The target was the carrier domain of plipastatin synthase subunit C from Bacillus subtilis.

Target sequence: PPRNELEEQLALIWQEVLGIQRIGIEDSFFELGGDSIKALQVSARLGRYGLSLQVSDLFRHPKIKDLSPFIRKSE

Starting antibody Fv, with VH and VL each numbered sequentially: VH: QVQLVESGGGVVQPGRSLRLSCAASGFTFSDYNMHWVRQAPGKGLEWVAVIFYVGNYQSYIESVKGRFTISRDNSKNTLYLQMNSLRVEDTAVYYCALNTDPAAYSITNWGQGTLVTVSS VL: DVVMTQSPLSLAVTLGQPASISCRSTQSSEDYYDFYHINWFQQRPGQSPRRLIYKASKRASGVPDRFSGSESGTDFTLKISRVEAEDVGLYYCMQGRFRSRTFGQGTKVEIK

Backbone model:
Amino acid sequence: PPRNELEEQLALIWQEVLGIQRIGIEDSFFELGGDSIKALQVSARLGRYGLSLQVSDLFRHPKIKDLSPFIRKSE
Amino acid sequence: QVQLVESGGGVVQPGRSLRLSCAASGFTFSDYNMHWVRQAPGKGLEWVAVIFYVGNYQSYIESVKGRFTISRDNSKNTLYLQMNSLRVEDTAVYYCALNTDPAAYSITNWGQGTLVTVSS
Amino acid sequence: DVVMTQSPLSLAVTLGQPASISCRSTQSSEDYYDFYHINWFQQRPGQSPRRLIYKASKRASGVPDRFSGSESGTDFTLKISRVEAEDVGLYYCMQGRFRSRTFGQGTKVEIK
């Protein structure tokens, strides 16, 4: 389960992009059916909230628990 | 042009229920989170609840948790607030609220409000 | 949880003079797991609120440039450089987070 608001936000965005109802913070984006196109969709959805994600960080850290430290406010 | 029109307010006794509706137009309703905010007579604004545009994620202030249910029907462009076990302290004008600016974590548009009076 | 404290709660200002309203959050926004922004709203007598300032310092569309906002740590300020008669009403700061909104108590601005 998500540990903070950012992880909840990431889980919601992953649910929307991946079409999966329940997302845990230890689930791997790519094992759940994620790909490079869906990773761009995740980045775009975060951008709506003023948050920045480099897609390369999602490839390197495919679990929410490991990814969240790389999310920053956009300028 | 965004329009938010609340209805369903009225006078009820403590312990009873009311359902508020908010008819929305002028924007793509299914794309945005919706909120309820209330203002007791002569008092300040108090955020009550949010429902996310995906429709299965909600959050509430503690004082209404378990008694109020926020919901939406995207096919009717309508936001709802089911208020059960009403208390005198729930007396307020209830505003339907929209945020079209997620990055600001804001409220961009407000309805005119509907008055709920809980009294014996 | 988060509490937003406004000061003063009531303010009487001579037309044409500046007004300043302060708002303080009990919680820091610098934790990278806990993003938020400060907003300011105006509620004229008998009307619904309208947004004045978002992201602490940006004016919403149609808001006159006599309104400005600033932040320093957990302290936030709304300034009206020269108060006009139409500025009478209630002013609220609000901390917006991912899933919640927290309003200050409000400040009543009136002309003396």

All structures and binding effects described here were computed, and none were measured.

The first mutant combined VH A103E + VL H37D + VL R97K. VH A103 had rested on target Y49 and shared a backbone hydrogen bond with target R48, VL H37 had grazed target K73, and VL R97 had formed a salt bridge with target E5. Should these mutations be made, the prediction ran, recognition of the target would deteriorate sharply. No reliable pose emerged and no single mutation could be blamed. The starting design remained the template, the best design so far and the parent of the next mutant.

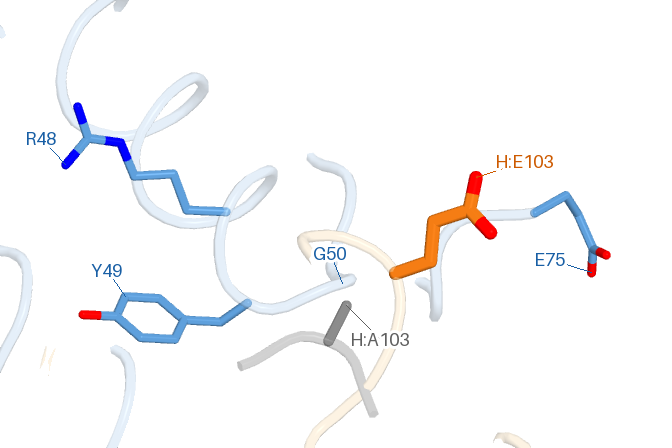
VH A103E is shown near target R48, Y49, G50 and E75, with the old side chain gray, the new one orange and target residues blue. Here and below, any dashes link polar atoms that lie close in one sampled model; only those that persist from model to model count as bonds in the text.

VH Y105W replaced a tyrosine that lay against target Y49 and hydrogen-bonded to its backbone. Following this mutation, predicted binding was greatly reduced. The complex could not be modelled with confidence, but tryptophan lacks the hydroxyl and may have been too bulky for the site.

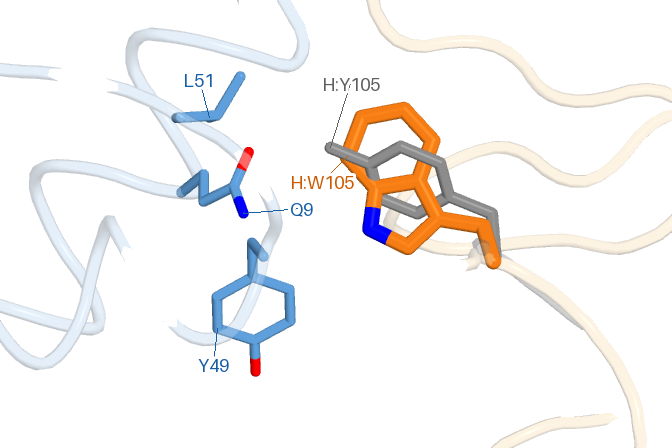
VH Y105W is laid onto the template's pose beside target Q9, Y49 and L51.

VH Y57R changed a residue that hydrogen-bonded to target E8 and touched L12. Predicted engagement of the target persisted essentially unchanged, and the template was kept. Arginine still touched target L12 and bonded to Q15 instead, apparently an even trade.

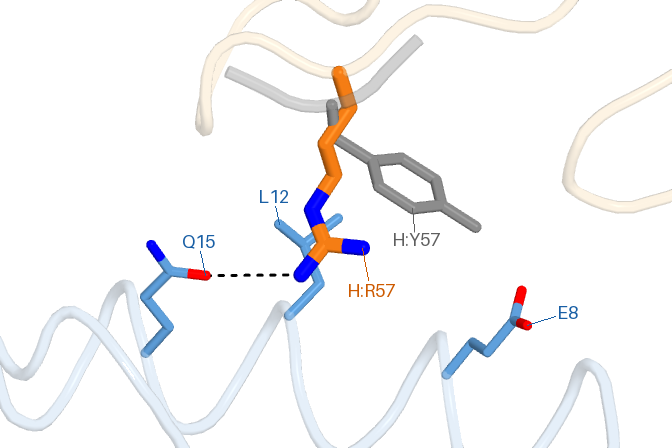
VH Y57R is shown with target E8, L12 and Q15.

VL F98V shrank a side chain that contacted target E5, E8, Q9 and L12. Once it was made, the modelled interaction was strengthened, and this mutant became the template. Valine kept all those neighbours but L12, and its backbone hydrogen-bonded to target E5. Meanwhile VH lost hydrogen bonds but gained packing against target Q15 and R48. The smaller residue may have let the loop settle more comfortably against the target helix.

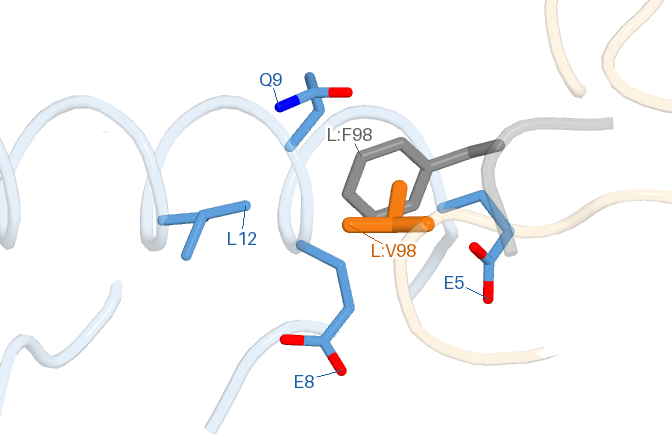
VL F98V is shown with target E5, E8, Q9 and L12.

VL F35P altered a CDR-L1 residue that, in this template, leaned on target E5. Should proline be placed there, recognition was expected to deteriorate severely. No dependable pose was found, perhaps because proline's constrained backbone distorted the loop.

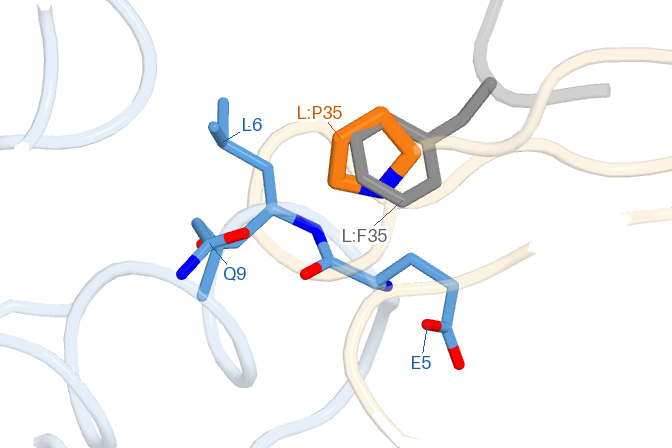
VL F35P is laid onto the template's pose near target E5, L6 and Q9.

VL F35K exchanged the same ring beside target E5 for lysine. Following the exchange, computed binding was reduced. Lysine found no stable partner, the pose shifted, and VL R97 lost its salt bridge to target E5. The added charge may have disturbed an existing pairing without forming one of its own.

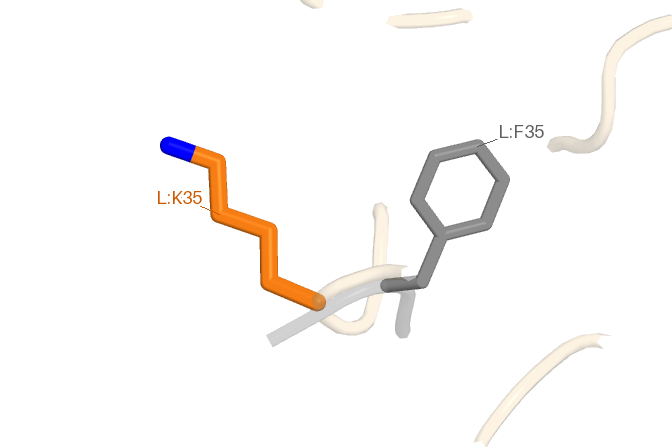
VL F35K is shown with the template laid onto the new pose and no target residue close enough to draw.

In VH D31Q + VH F52M + VL F35H, the original residues had supplied, respectively, a backbone hydrogen bond to target R48 and packing against target L12 and E5. Predicted engagement by this mutant waned. VH Q31 and M52 preserved their predecessors' contacts, whereas VL H35 made no lasting one. These contacts did not reveal which mutation was responsible.

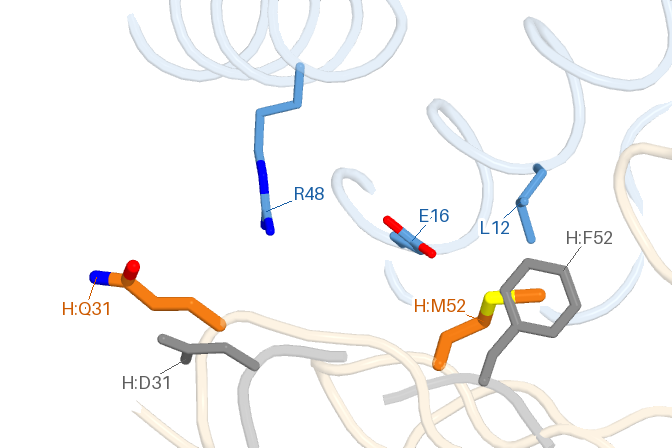
VH F52M and VH D31Q are shown with target L12, E16 and R48.

VH V54F enlarged a CDR-H2 residue that touched target E16. Once it was made, the predicted interaction was strengthened, and the mutation joined VL F98V in the template. The ring reached both target L12 and E16, VH Y53 regained its hydrogen bond to target E16, and VL R99 met target L12. Fuller coverage of that hydrophobic leucine probably helped.

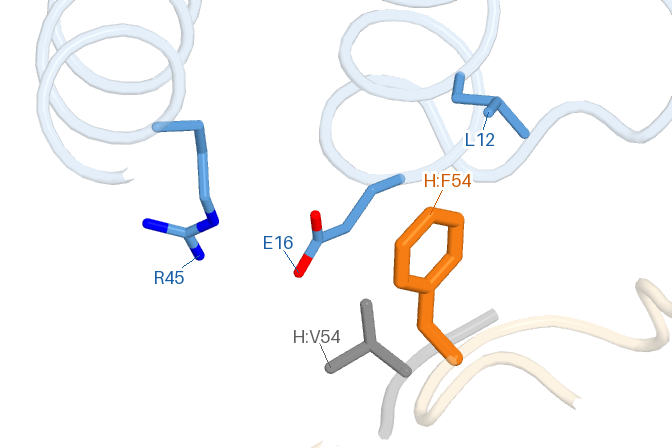
VH V54F is shown with target L12, E16 and R45.

VH F52W enlarged another side chain resting on target L12. Should this mutation be made, recognition was predicted to deteriorate greatly. Tryptophan still touched that leucine, but hydrogen bonds from VH Y53 to target R48 and from VH Y57 to the backbone of target I20 disappeared. The larger ring may have displaced its loop neighbours, a cost that new contacts between VL Y33 and target R72 and K73 apparently did not offset.

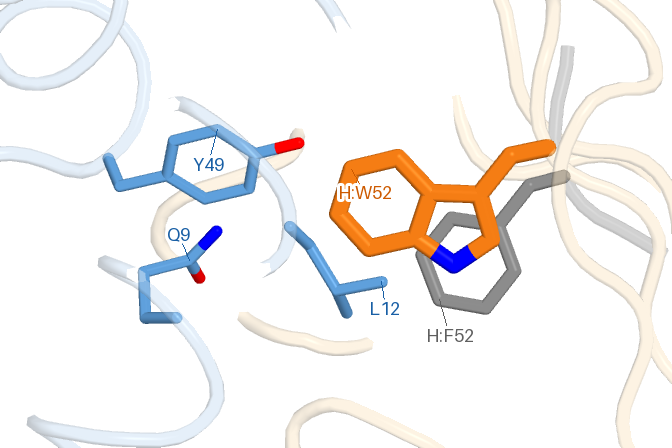
VH F52W is shown with target Q9, L12 and Y49.

Next came VH Y57R + VH P102L + VL Y33W. In the template, VH Y57 contacted target Q15, Q21 and the I20 backbone, VH P102 lay on target Y49, and VL Y33 had no consistent partner. Following these mutations, predicted binding was enhanced, and all were carried forward. VH R57 hydrogen-bonded to target Q15 and the Q21 backbone, while the VH G55 backbone also bonded to target Q21. VH L102 spanned target R48 and Y49, and VL W33 covered target L6, L51 and K73. Added nonpolar packing was a plausible cause, since VH Y57R alone had been neutral in the starting design, but no single mutation could be credited.

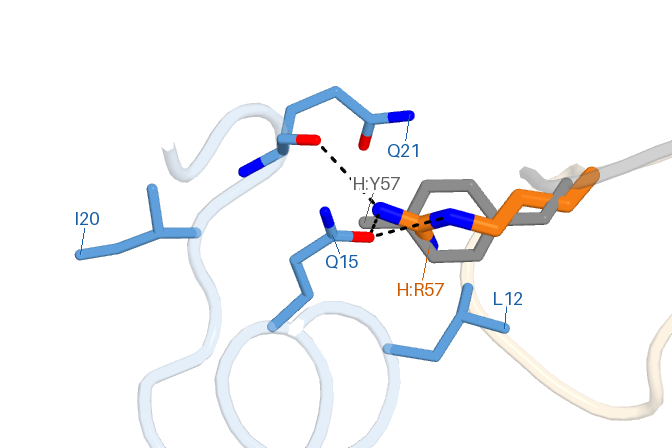
VH Y57R is shown with target L12, Q15, I20 and Q21.

VL F35H was then tried alone, replacing the phenylalanine against target E5. Modelled engagement persisted at about the same level, so the template stood. Histidine made no stable target contact, suggesting that this packing was dispensable and that proline and lysine had caused trouble through their backbone geometry or charge.

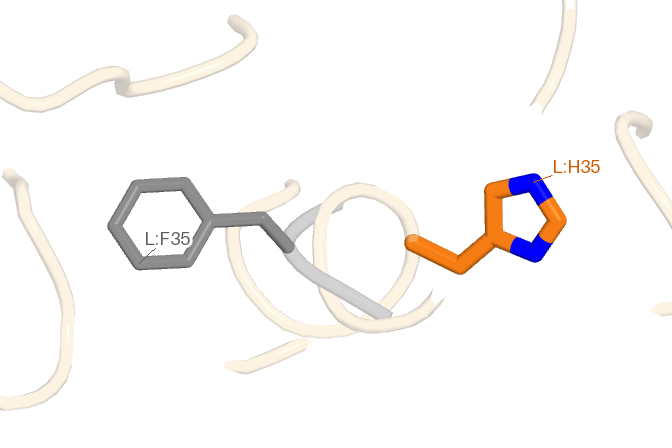
VL F35H is shown with the template laid onto the new pose and no target residue within drawing range.

VL W33D put aspartate in place of the ring covering target L6, L51 and K73. Once it was made, the predicted interaction was badly undermined. Aspartate held no steady contact, even with target K73, and the pose moved. A short, charged side chain was probably ill suited to this largely nonpolar patch.

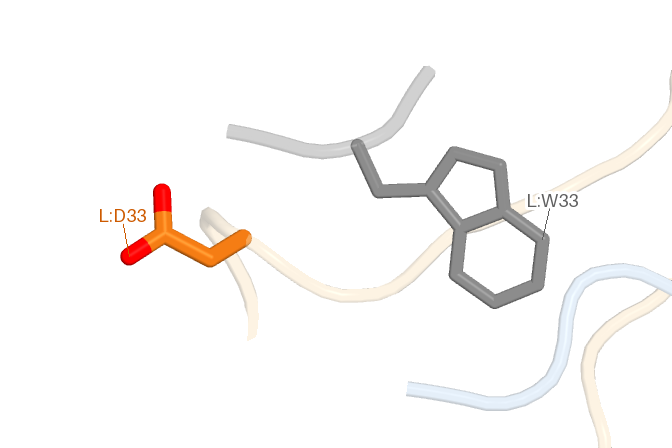
VL W33D is shown with the template laid onto the new pose and no target residue near enough to appear.

VH Y53W replaced a tyrosine that rested on target E16 and hydrogen-bonded to both E16 and R48. Should tryptophan take its place, recognition was expected to deteriorate. The packing survived but the hydrogen bonds did not, which pointed to the tyrosine hydroxyl as the useful feature.

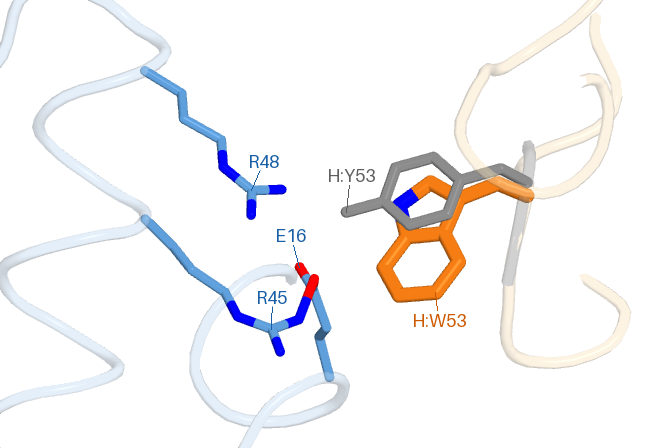
VH Y53W is shown with target E16, R45 and R48.

VL R97P replaced the arginine that lay against target E5 and paired with its charge. Following this mutation, computed binding was sharply reduced. Proline still touched target E5 but could form no salt bridge, VL V98 lost its packing there, and VH Y105 lost a hydrogen bond to target Q9. Both the missing charge and an altered loop shape may have contributed.

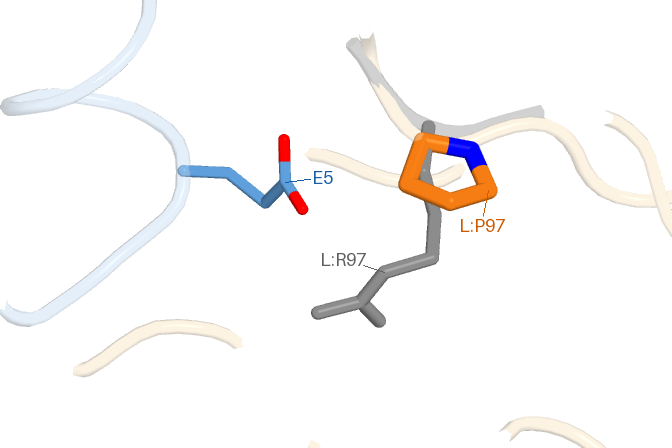
VL R97P is shown with target E5.

VH Y53H + VH L102N + VL R97I changed the tyrosine bonded to target E16 and R48, the leucine on target R48 and Y49, and the arginine paired with target E5. Predicted engagement by this mutant waned drastically. Without a trustworthy pose the cause stayed uncertain, though several separate attachment points may have weakened together.

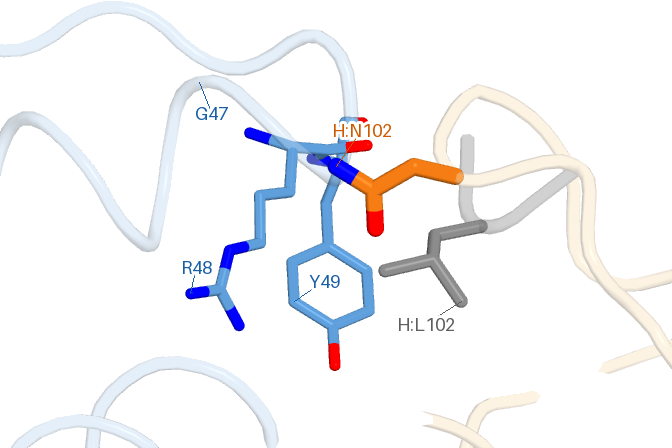
VH L102N is laid onto the template's pose near target G47, R48 and Y49.

The best design overall carried VH V54F + VH Y57R + VH P102L + VL Y33W + VL F98V. Its interface was modelled with confidence, and it was predicted to bind far better than the starting design.

Final sequence: VH: QVQLVESGGGVVQPGRSLRLSCAASGFTFSDYNMHWVRQAPGKGLEWVAVIFYFGNRQSYIESVKGRFTISRDNSKNTLYLQMNSLRVEDTAVYYCALNTDLAAYSITNWGQGTLVTVSS VL: DVVMTQSPLSLAVTLGQPASISCRSTQSSEDYWDFYHINWFQQRPGQSPRRLIYKASKRASGVPDRFSGSESGTDFTLKISRVEAEDVGLYYCMQGRVRSRTFGQGTKVEIK

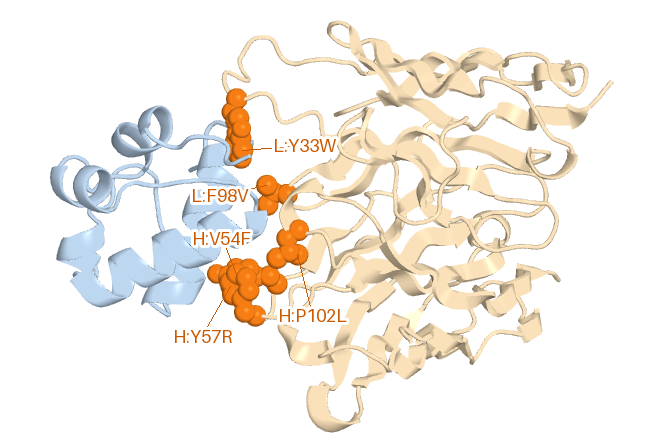
The whole final complex is shown with the target pale blue, the binder pale orange and the side chains that differ from the start as orange spheres.

The predictions favored a binder that covered the target's nonpolar patches with well-fitted side chains: phenylalanines at VH 52 and 54 over target L12, leucine at VH 102 and tyrosine at VH 105 against target Y49, and tryptophan at VL 33 over target L6, L51 and K73. At VL 98, compact valine was preferred to phenylalanine. Around this packing, the favored design met target E5 and E8 with arginines at VL 97 and 99, and linked target E16 and R48 through tyrosine at VH 53. VH 57 accepted tyrosine or arginine, and VL 35 phenylalanine or histidine.

The predictions disfavored tryptophan at VH 52, 53 or 105, proline at VL 35 or 97, lysine at VL 35 and aspartate at VL 33. Extra bulk seemed to pay only where it spared neighbouring hydrogen bonds, and placing a charge near its opposite was not enough to produce a salt bridge.